# Fitting a helical minibinder to the strands and loops of YhbS

A protein surface made of strands and loops poses a mixed chemical problem. Its nonpolar side chains can be buried, but the backbone groups and charges among them need new partners if they are to give up their water. The site considered here, on the predicted bacterial N-acetyltransferase YhbS, presented this problem to a helical minibinder of 89 residues.

Target sequence: MIIIKSNDIHLIEILAWLEREERESGEGFNCNHEIIRDSLQKGEVFCAVAGTEVVGFVVHNRKSVGASIDILEVKPEHRRRGIGKLLALDAIKRLFASGAEFITVECAPRRSEPFWRDLGFLPTGEPRRSIWENPRLILVDEG

Starting binder sequence: MEEYRRRLVAALRAGESPEAIGAILREYMEAGATIADLIELIAEALREVPSQPRLMKDAIAAAFEQDPRYRQLYNTARRWFRSQPEWQQ

Predicted complex (target, then binder):
């Protein structure tokens, strides 16, 4: 398995994969497709590939000072094999190497919070505006 | 964020008090800004007014240090600010 910058062929597979999950779960979100496509055009989508199969992907958003990791997904049949952690660690390394001074995530669903906390992310400390808000976490590059 | 940036830059250029500048930072947070938005705002303002990193540091403290609701945000913002070598003069 390798992690590489996504191309248009990977994008087709990602979108087909997400569409299948929407049909099976009943959850649909058309704007994710546009976000992923736009991010790919900026070079901000990376895939975990096993042979020729995309088994996971990450989408990030680099700004002037910081970055966010917006989407991290692993195919259901490939989960619990550390692929998500590898994708996250690779994205963190690349973003900091590019000069990002911090990285933020939103833990959606909430149960993903321990995954990010284990990678060193901490609460942002923003005042809560609703008890329904997903946790937001931040990792500061110290050096 | 453009209006907050203009107000912040003007206040830094004028050498206004840490309290006055900190009030701008607090207004931004109260308006719904994230810590990422706050950091981008601070960095952009210091890029335009690079002579005033000490004043900005004092303003961040004035805005957040004494308010328990912001204690963790202050610690994060301070840690980020201290990691910027060009501003440790």

All structures were predicted, and every verdict on binding was computed from their interfaces, not measured. Each variant was made from the best design available at that point, called the parent.

In the starting model, binder helix 3 lay against target Phe102 and the target loop containing Ser64, Val65 and Gly66. Binder helix 5 ran past the target segment from Pro123 to Glu126 and reached target Ile138, Val140, Glu142 and Glu101.

## Helices 3 and 5 against the target

The first variant combined T34A, I39V, A43S and Q84L, and its predicted grip on the target loosened sharply. In the parent, binder Thr34 rested against target Glu126, Ile39 lay on target Phe102, and Gln84 formed a hydrogen bond with target Glu101. The variant could not be placed reliably. Trimming two contacting side chains and removing a polar partner may all have contributed.

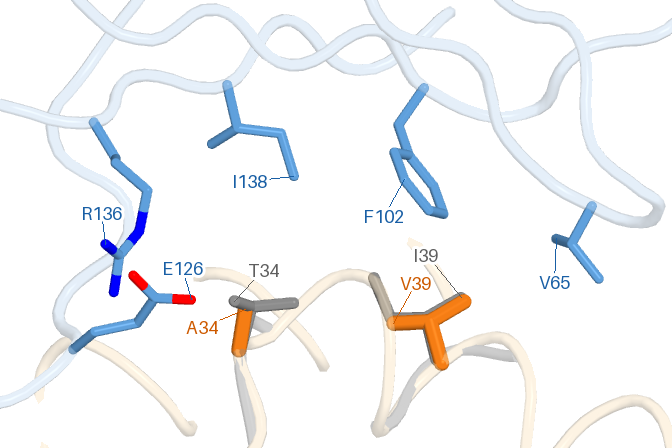
I39V and T34A near target Val65, Phe102, Glu126 and Arg136, with old side chains in gray, new ones in orange and target residues in blue. Only one of the repeated predictions is pictured each time, with dashes for its possible hydrogen bonds; some don't hold up in repeat predictions, and the text doesn't count them.

For M29L, I39K, Y70R and Q84A, the takeaway was that predicted binding deteriorated greatly. Binder Ile39 and Tyr70 had covered target Phe102 and Pro127, so the changes brought charges to two nonpolar contacts. Burying a charge is generally costly, but with four changes and no dependable model, the cause remained uncertain.

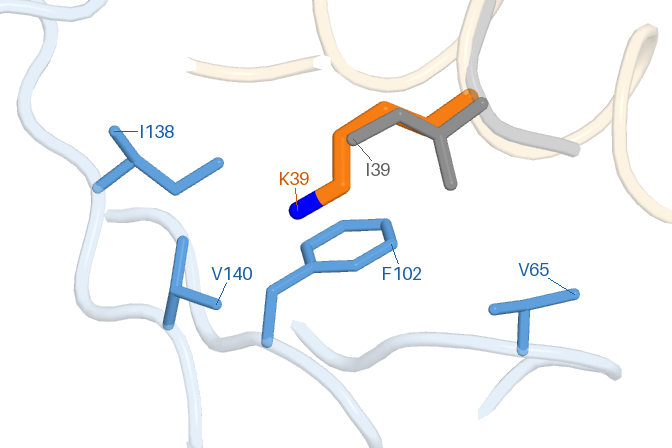
I39K, with the variant laid onto the parent's pose, beside target Val65, Phe102, Ile138 and Val140.

Under T34N and E40W, the computed affinity moved far downward. Binder Glu40 had nestled against target Ser64 and Val65 while forming hydrogen bonds with the backbone of target Val65 and Gly66. A tryptophan side chain cannot accept such bonds as a carboxylate does, which may explain why no convincing complex emerged, although T34N could have contributed.

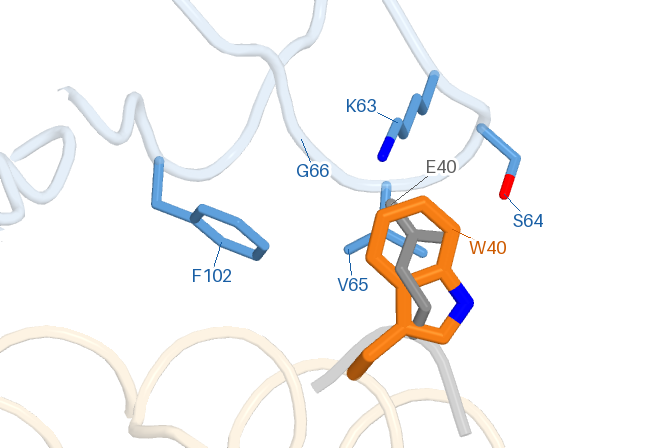
E40W beside target Lys63, Ser64, Val65, Gly66 and Phe102.

In terms of predicted binding, L73K was a large step backward from the parent. Binder Leu73 had lain against target Gly125 and Glu126, and this change alone left the binder's placement uncertain. Lysine might seem a natural partner for a glutamate, but the result suggested that covering this stretch of loop with a nonpolar group mattered more than offering an opposite charge.

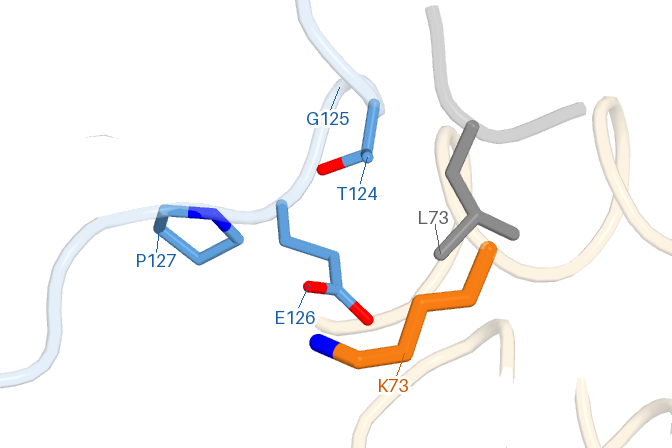
L73K beside the target segment from Thr124 to Pro127.

When A36S and N75D were introduced into the parent, predicted binding improved. Binder Ser36, in helix 3, touched target Phe102 as alanine had, and position 75 in helix 5 had no persistent target contact before or after. The contacts therefore did not explain the gain or show which change produced it. Both were carried forward.

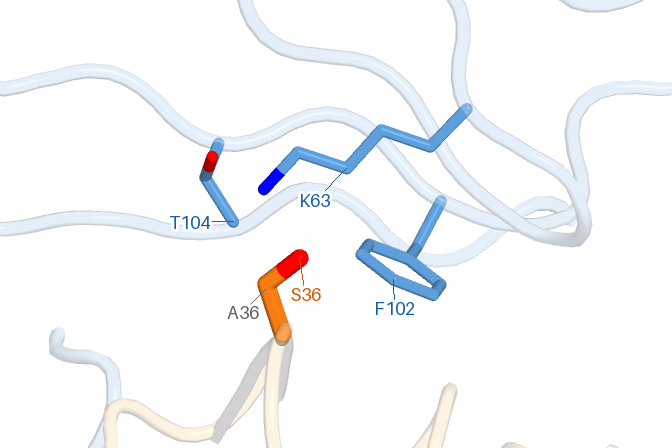
A36S near target Lys63, Phe102 and Thr104.

The modelled grip of the I39G variant loosened. Binder Ile39 had leaned on target Phe102, whereas glycine only grazed target Val65. Elsewhere, binder Glu40 traded its bond to target Gly66 for bonds to target Ser64, Met29 gained contact with target Pro127, and Leu73 lost contact with target Glu126. These adjustments apparently did not repay the lost nonpolar packing, and glycine may also have made helix 3 less stable.

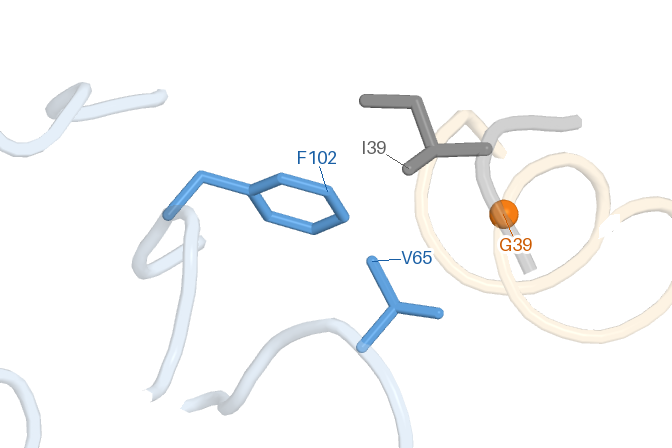
I39G beside target Val65 and Phe102.

The verdict on A33Q, A43N, Y70W and L73Y was a steep deterioration in predicted binding. Binder Ala33 and Ala43 had only brushed the target, while Tyr70 and Leu73 had fitted against target Gly125 through Pro127. Every replacement was larger, so crowding was plausible, but there was no trustworthy structure in which to locate it.

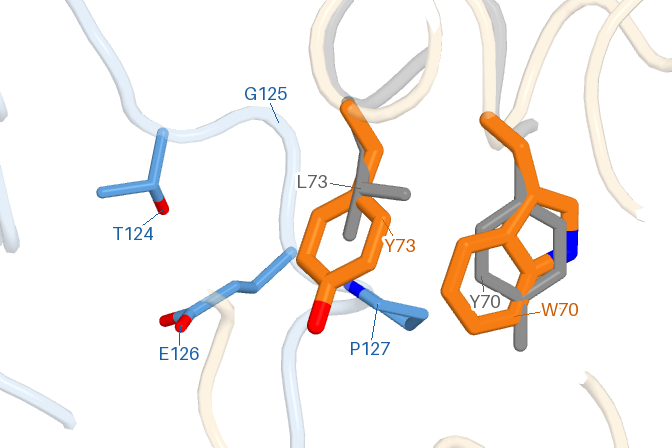
L73Y and Y70W along target Thr124, Gly125, Glu126 and Pro127.

## Helix 3 and the loop leading into it

Under T34Q, the expected affinity did not move appreciably. Binder Thr34 touched target Glu126 and Arg136 in this parent. Glutamine kept both contacts and added a hydrogen bond to that arginine, while binder Trp80 lost its contact with target Val65. The two effects may have cancelled, or the new bond may have been worth little more than a bond to water. The parent was retained.

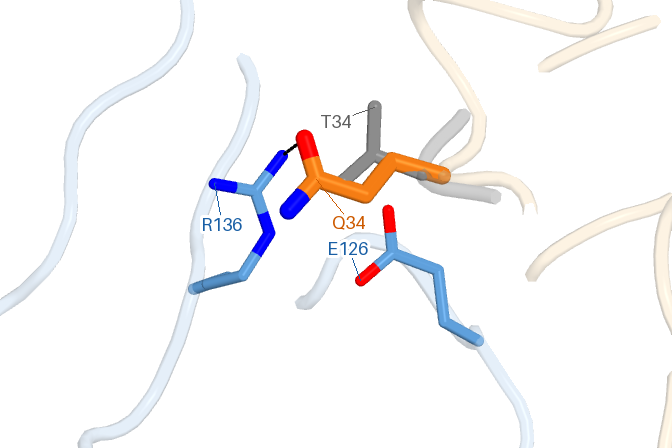
T34Q beside target Glu126 and Arg136.

As a predicted binder, the variant with M29S, G32N, E40K and A43D fell far behind the parent. Binder Met29, Gly32 and Ala43 had made only glancing contacts, but Glu40 had bonded to the target backbone. Replacing that acceptor with lysine, a donor of opposite charge, was the likeliest cause, though it was not tested alone and the complex could not be modelled with confidence.

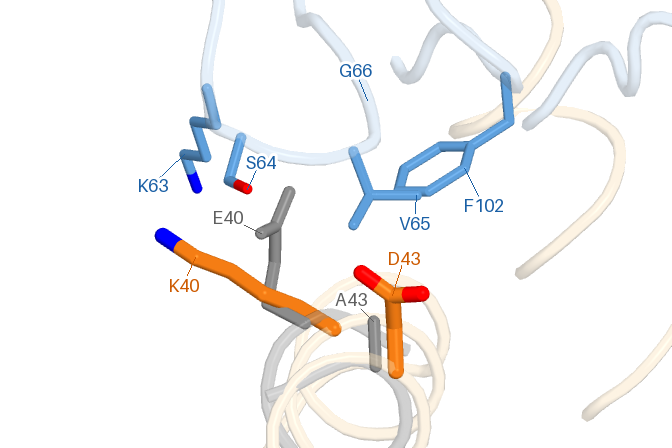
E40K and A43D, with the variant laid onto the parent's pose, near target Lys63 through Gly66 and Phe102.

When I35P and L73W entered the parent, computed binding declined severely. Binder Ile35, at the start of helix 3, had touched target Thr124 and Glu126 and bonded to the latter through its own backbone. Proline has no amide hydrogen to donate and probably broke that bond. No reliable pose was obtained, and the added bulk at binder position 73 could also have played a part.

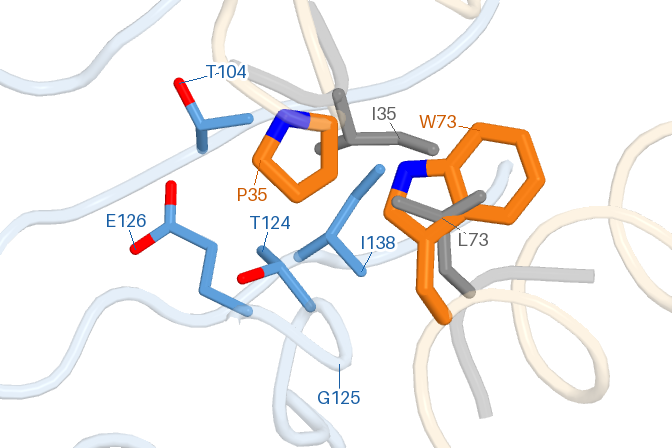
I35P and L73W near target Thr104, Thr124, Gly125, Glu126 and Ile138.

With G32Q, E40H, T76V and W80N, the predicted grip loosened greatly. Binder His40 kept the bonds to the backbone of target Val65 and Gly66 and lay against target Lys63, Val65 and Phe102. Binder Gln32 reached target Arg129, and Val76 stayed on target Ile138. However, binder Asn80 lost the tryptophan's contact with target Val65 and its hydrogen bond to target Glu101, while Leu73 parted from target Glu126. Removing the large ring was a plausible cause, though histidine may also have been a poorer acceptor than glutamate.

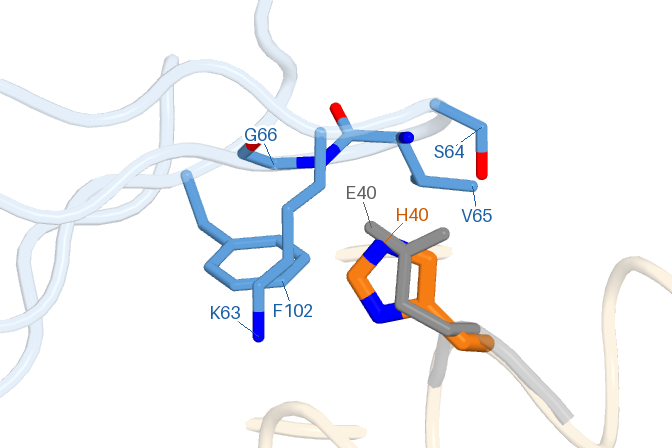
E40H beside target Lys63 through Gly66 and Phe102.

## The edge at target Glu101 and the neighboring strands

The takeaway for E86R was that predicted binding improved greatly. Binder Glu86, in the loop after helix 5, had made no lasting target contact, whereas arginine formed a salt bridge with target Glu101. A long, positive side chain suited this acidic edge, and the new pairing apparently outweighed two losses: binder Trp80's contact with target Val65 and binder Gln84's hydrogen bond to target Glu101. This variant became the parent.

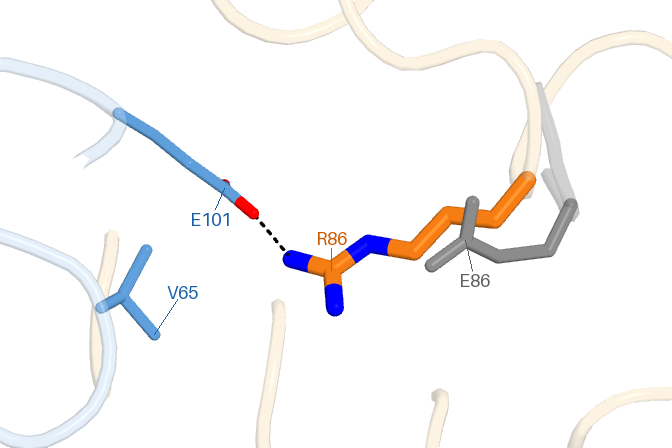
E86R with target Val65 and Glu101.

Under T34V, S36L, Q72E and S83G, the modelled affinity dropped steeply. Binder Ser36 had sat against target Phe102 and Gln72 against target Pro123 and Gly125, while Thr34 and Ser83 scarcely met the target. Leucine may have been too large for position 36, or the new glutamate unwelcome near an acidic loop. Without a credible pose or single changes, these explanations could not be separated.

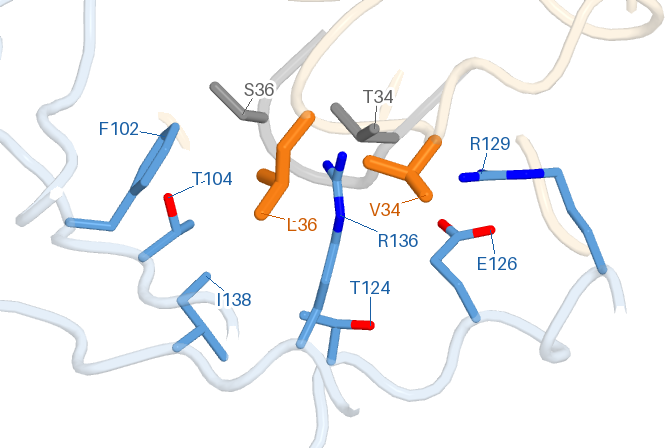
S36L and T34V near target Phe102, Thr104, Glu126 and Arg136.

In terms of expected binding, the combination of E3R, I35P, K57F and W80Y was a major step backward. Binder Glu3 and Lys57 had no steady partners on the target. Proline again threatened the backbone bond from binder position 35 to target Glu126, and tyrosine may not have reproduced the bond from Trp80 to target Glu101. Like the earlier variant containing I35P, this one had no well-defined placement.

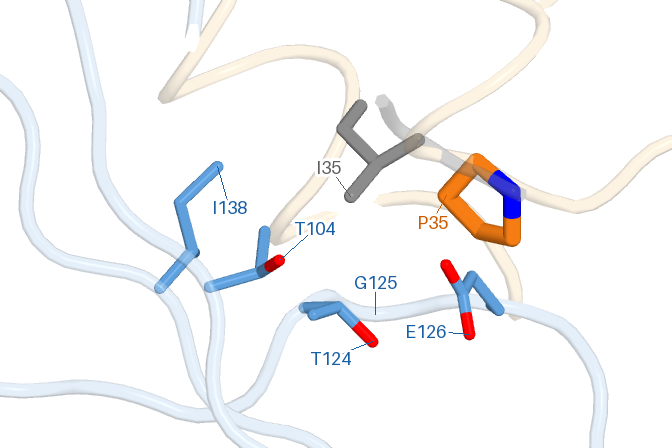
I35P, with the variant laid onto the parent's pose, near target Thr124, Gly125, Glu126 and Ile138.

When Q84E was introduced into the parent, predicted binding declined. Binder Gln84 had rested against target Glu101, but glutamate kept no stable contact with the target. Because the two side chains are nearly the same shape, repulsion between like charges was the natural inference. A hydrogen bond gained between binder Arg47 and target Ser64 evidently did not compensate.

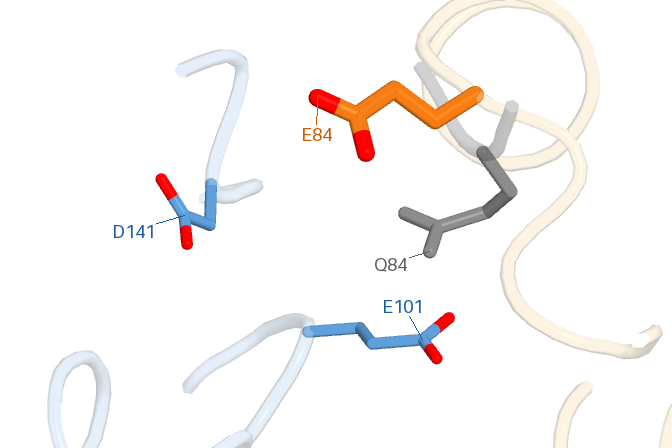
Q84E near target Glu101 and Asp141.

The computed grip of the variant bearing S36D, Q72R, L73W and Q84R loosened. Binder Asp36 formed salt bridges with target Lys63 and Arg136, and Arg84 paired with target Glu101 and bonded to the backbone of target Asp141. Binder Arg72 kept the contacts of glutamine. On the other side of the balance, binder Asp36 came close to the like charge of target Glu126, and Trp73 touched target Gly125 but no longer Glu126. Either could have offset the new salt bridges.

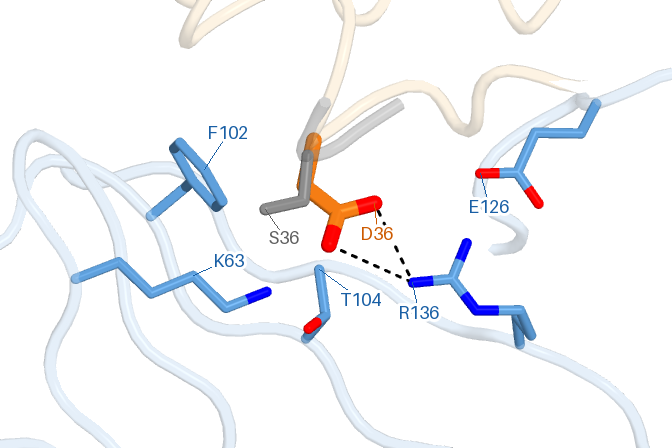
S36D among target Lys63, Phe102, Thr104, Glu126 and Arg136.

## Side chains facing the target's loop backbone

For T76E and W80V, the prediction was that binding deteriorated sharply. Binder Thr76 had lain on target Ile138, and Trp80 had bonded to target Glu101. The variant gave no dependable complex. Glutamate presumably brought a charge close to a nonpolar side chain and to backbone carbonyls, while valine offered neither the reach nor the donor group of tryptophan.

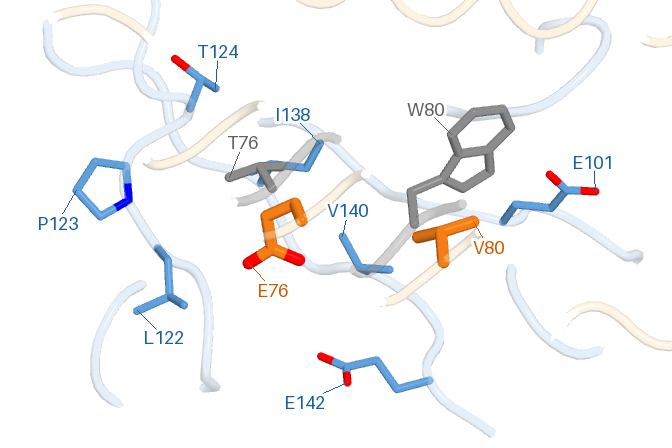
W80V and T76E, with the variant laid onto the parent's pose, near target Glu101, Pro123, Ile138 and Val140.

Under E40W alone, the predicted affinity moved far downward. The parent's Glu40 still bonded to the backbone of target Val65 and Gly66, and with tryptophan the binder again found no convincing position. The change was thus damaging even without T34N, probably because a bulky ring could not replace a compact acceptor against this loop.

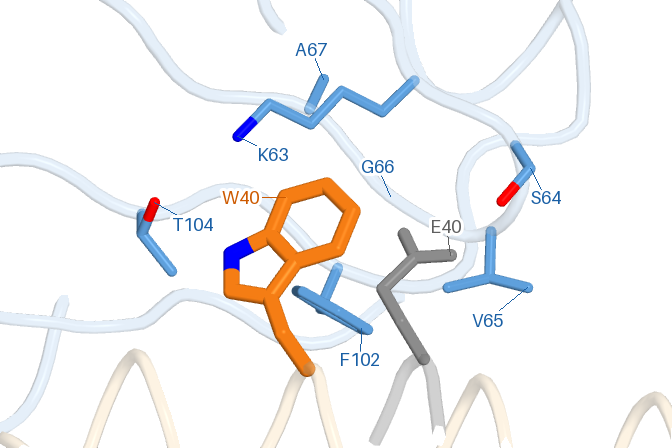
E40W near target Lys63 through Ala67, Phe102 and Thr104.

In terms of predicted binding, the combination of M29L, V49A, T76N and W87Y was an improvement over the parent. Binder Asn76 kept the contact with target Ile138 and added hydrogen bonds to the backbone of target Pro123 and Thr124, a role suited to an amide that can both donate and accept. The backbones of binder Leu29 and Ala33 bonded to target Arg129, which the parent's Met29 had only skimmed, and binder Arg79 regained contact with target Val140 and Glu142. Binder positions 49 and 87 had no steady contacts before or after. T76N was a plausible contributor but was not isolated, and all four changes were kept.

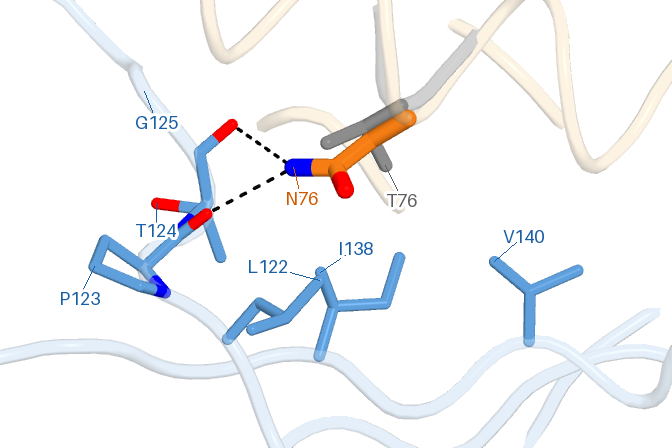
T76N beside target Leu122 through Gly125, Ile138 and Val140.

## The interface as a whole

That last variant was the best design overall, with predicted binding far better than at the start and a confidently modelled interface. It carried M29L, A36S, V49A, N75D, T76N, E86R and W87Y.

Final binder sequence: MEEYRRRLVAALRAGESPEAIGAILREYLEAGATISDLIELIAEALREAPSQPRLMKDAIAAAFEQDPRYRQLYDNARRWFRSQPRYQQ

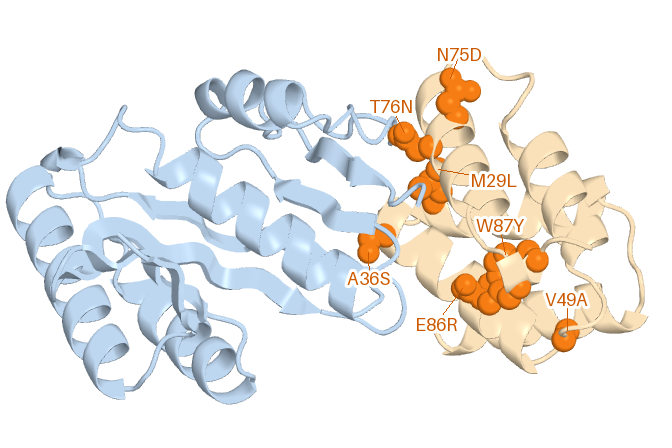
The whole final complex, with the target in pale blue, the binder in pale orange and side chains that differ from the start as orange spheres.

The predictions favored a nonpolar center, with binder Ile35 against target Thr124, Glu126 and Ile138, Ile39 on target Phe102, and Leu73 over target Gly125 and Glu126. The best design also kept a small binder residue, Ser36, at target Phe102 and a large aromatic donor, Trp80, beside target Val65, Val140 and Glu101, although neither position was varied alone.

Around this center, the models favored partners for exposed target backbone: a carboxylate at binder position 40 for target Val65 and Gly66 and, less certainly, an amide at position 76 for target Pro123 and Thr124. At the acidic edge they favored positive charge, most clearly binder Arg86 facing target Glu101, alongside the original Arg79 facing target Glu142. Binder position 34 accepted either threonine or glutamine.

The predictions argued directly against glycine at binder position 39, tryptophan at 40, lysine at 73 and glutamate at 84. On the weaker evidence of combined changes, they also argued against proline at 35 and against replacing the tryptophan at 80.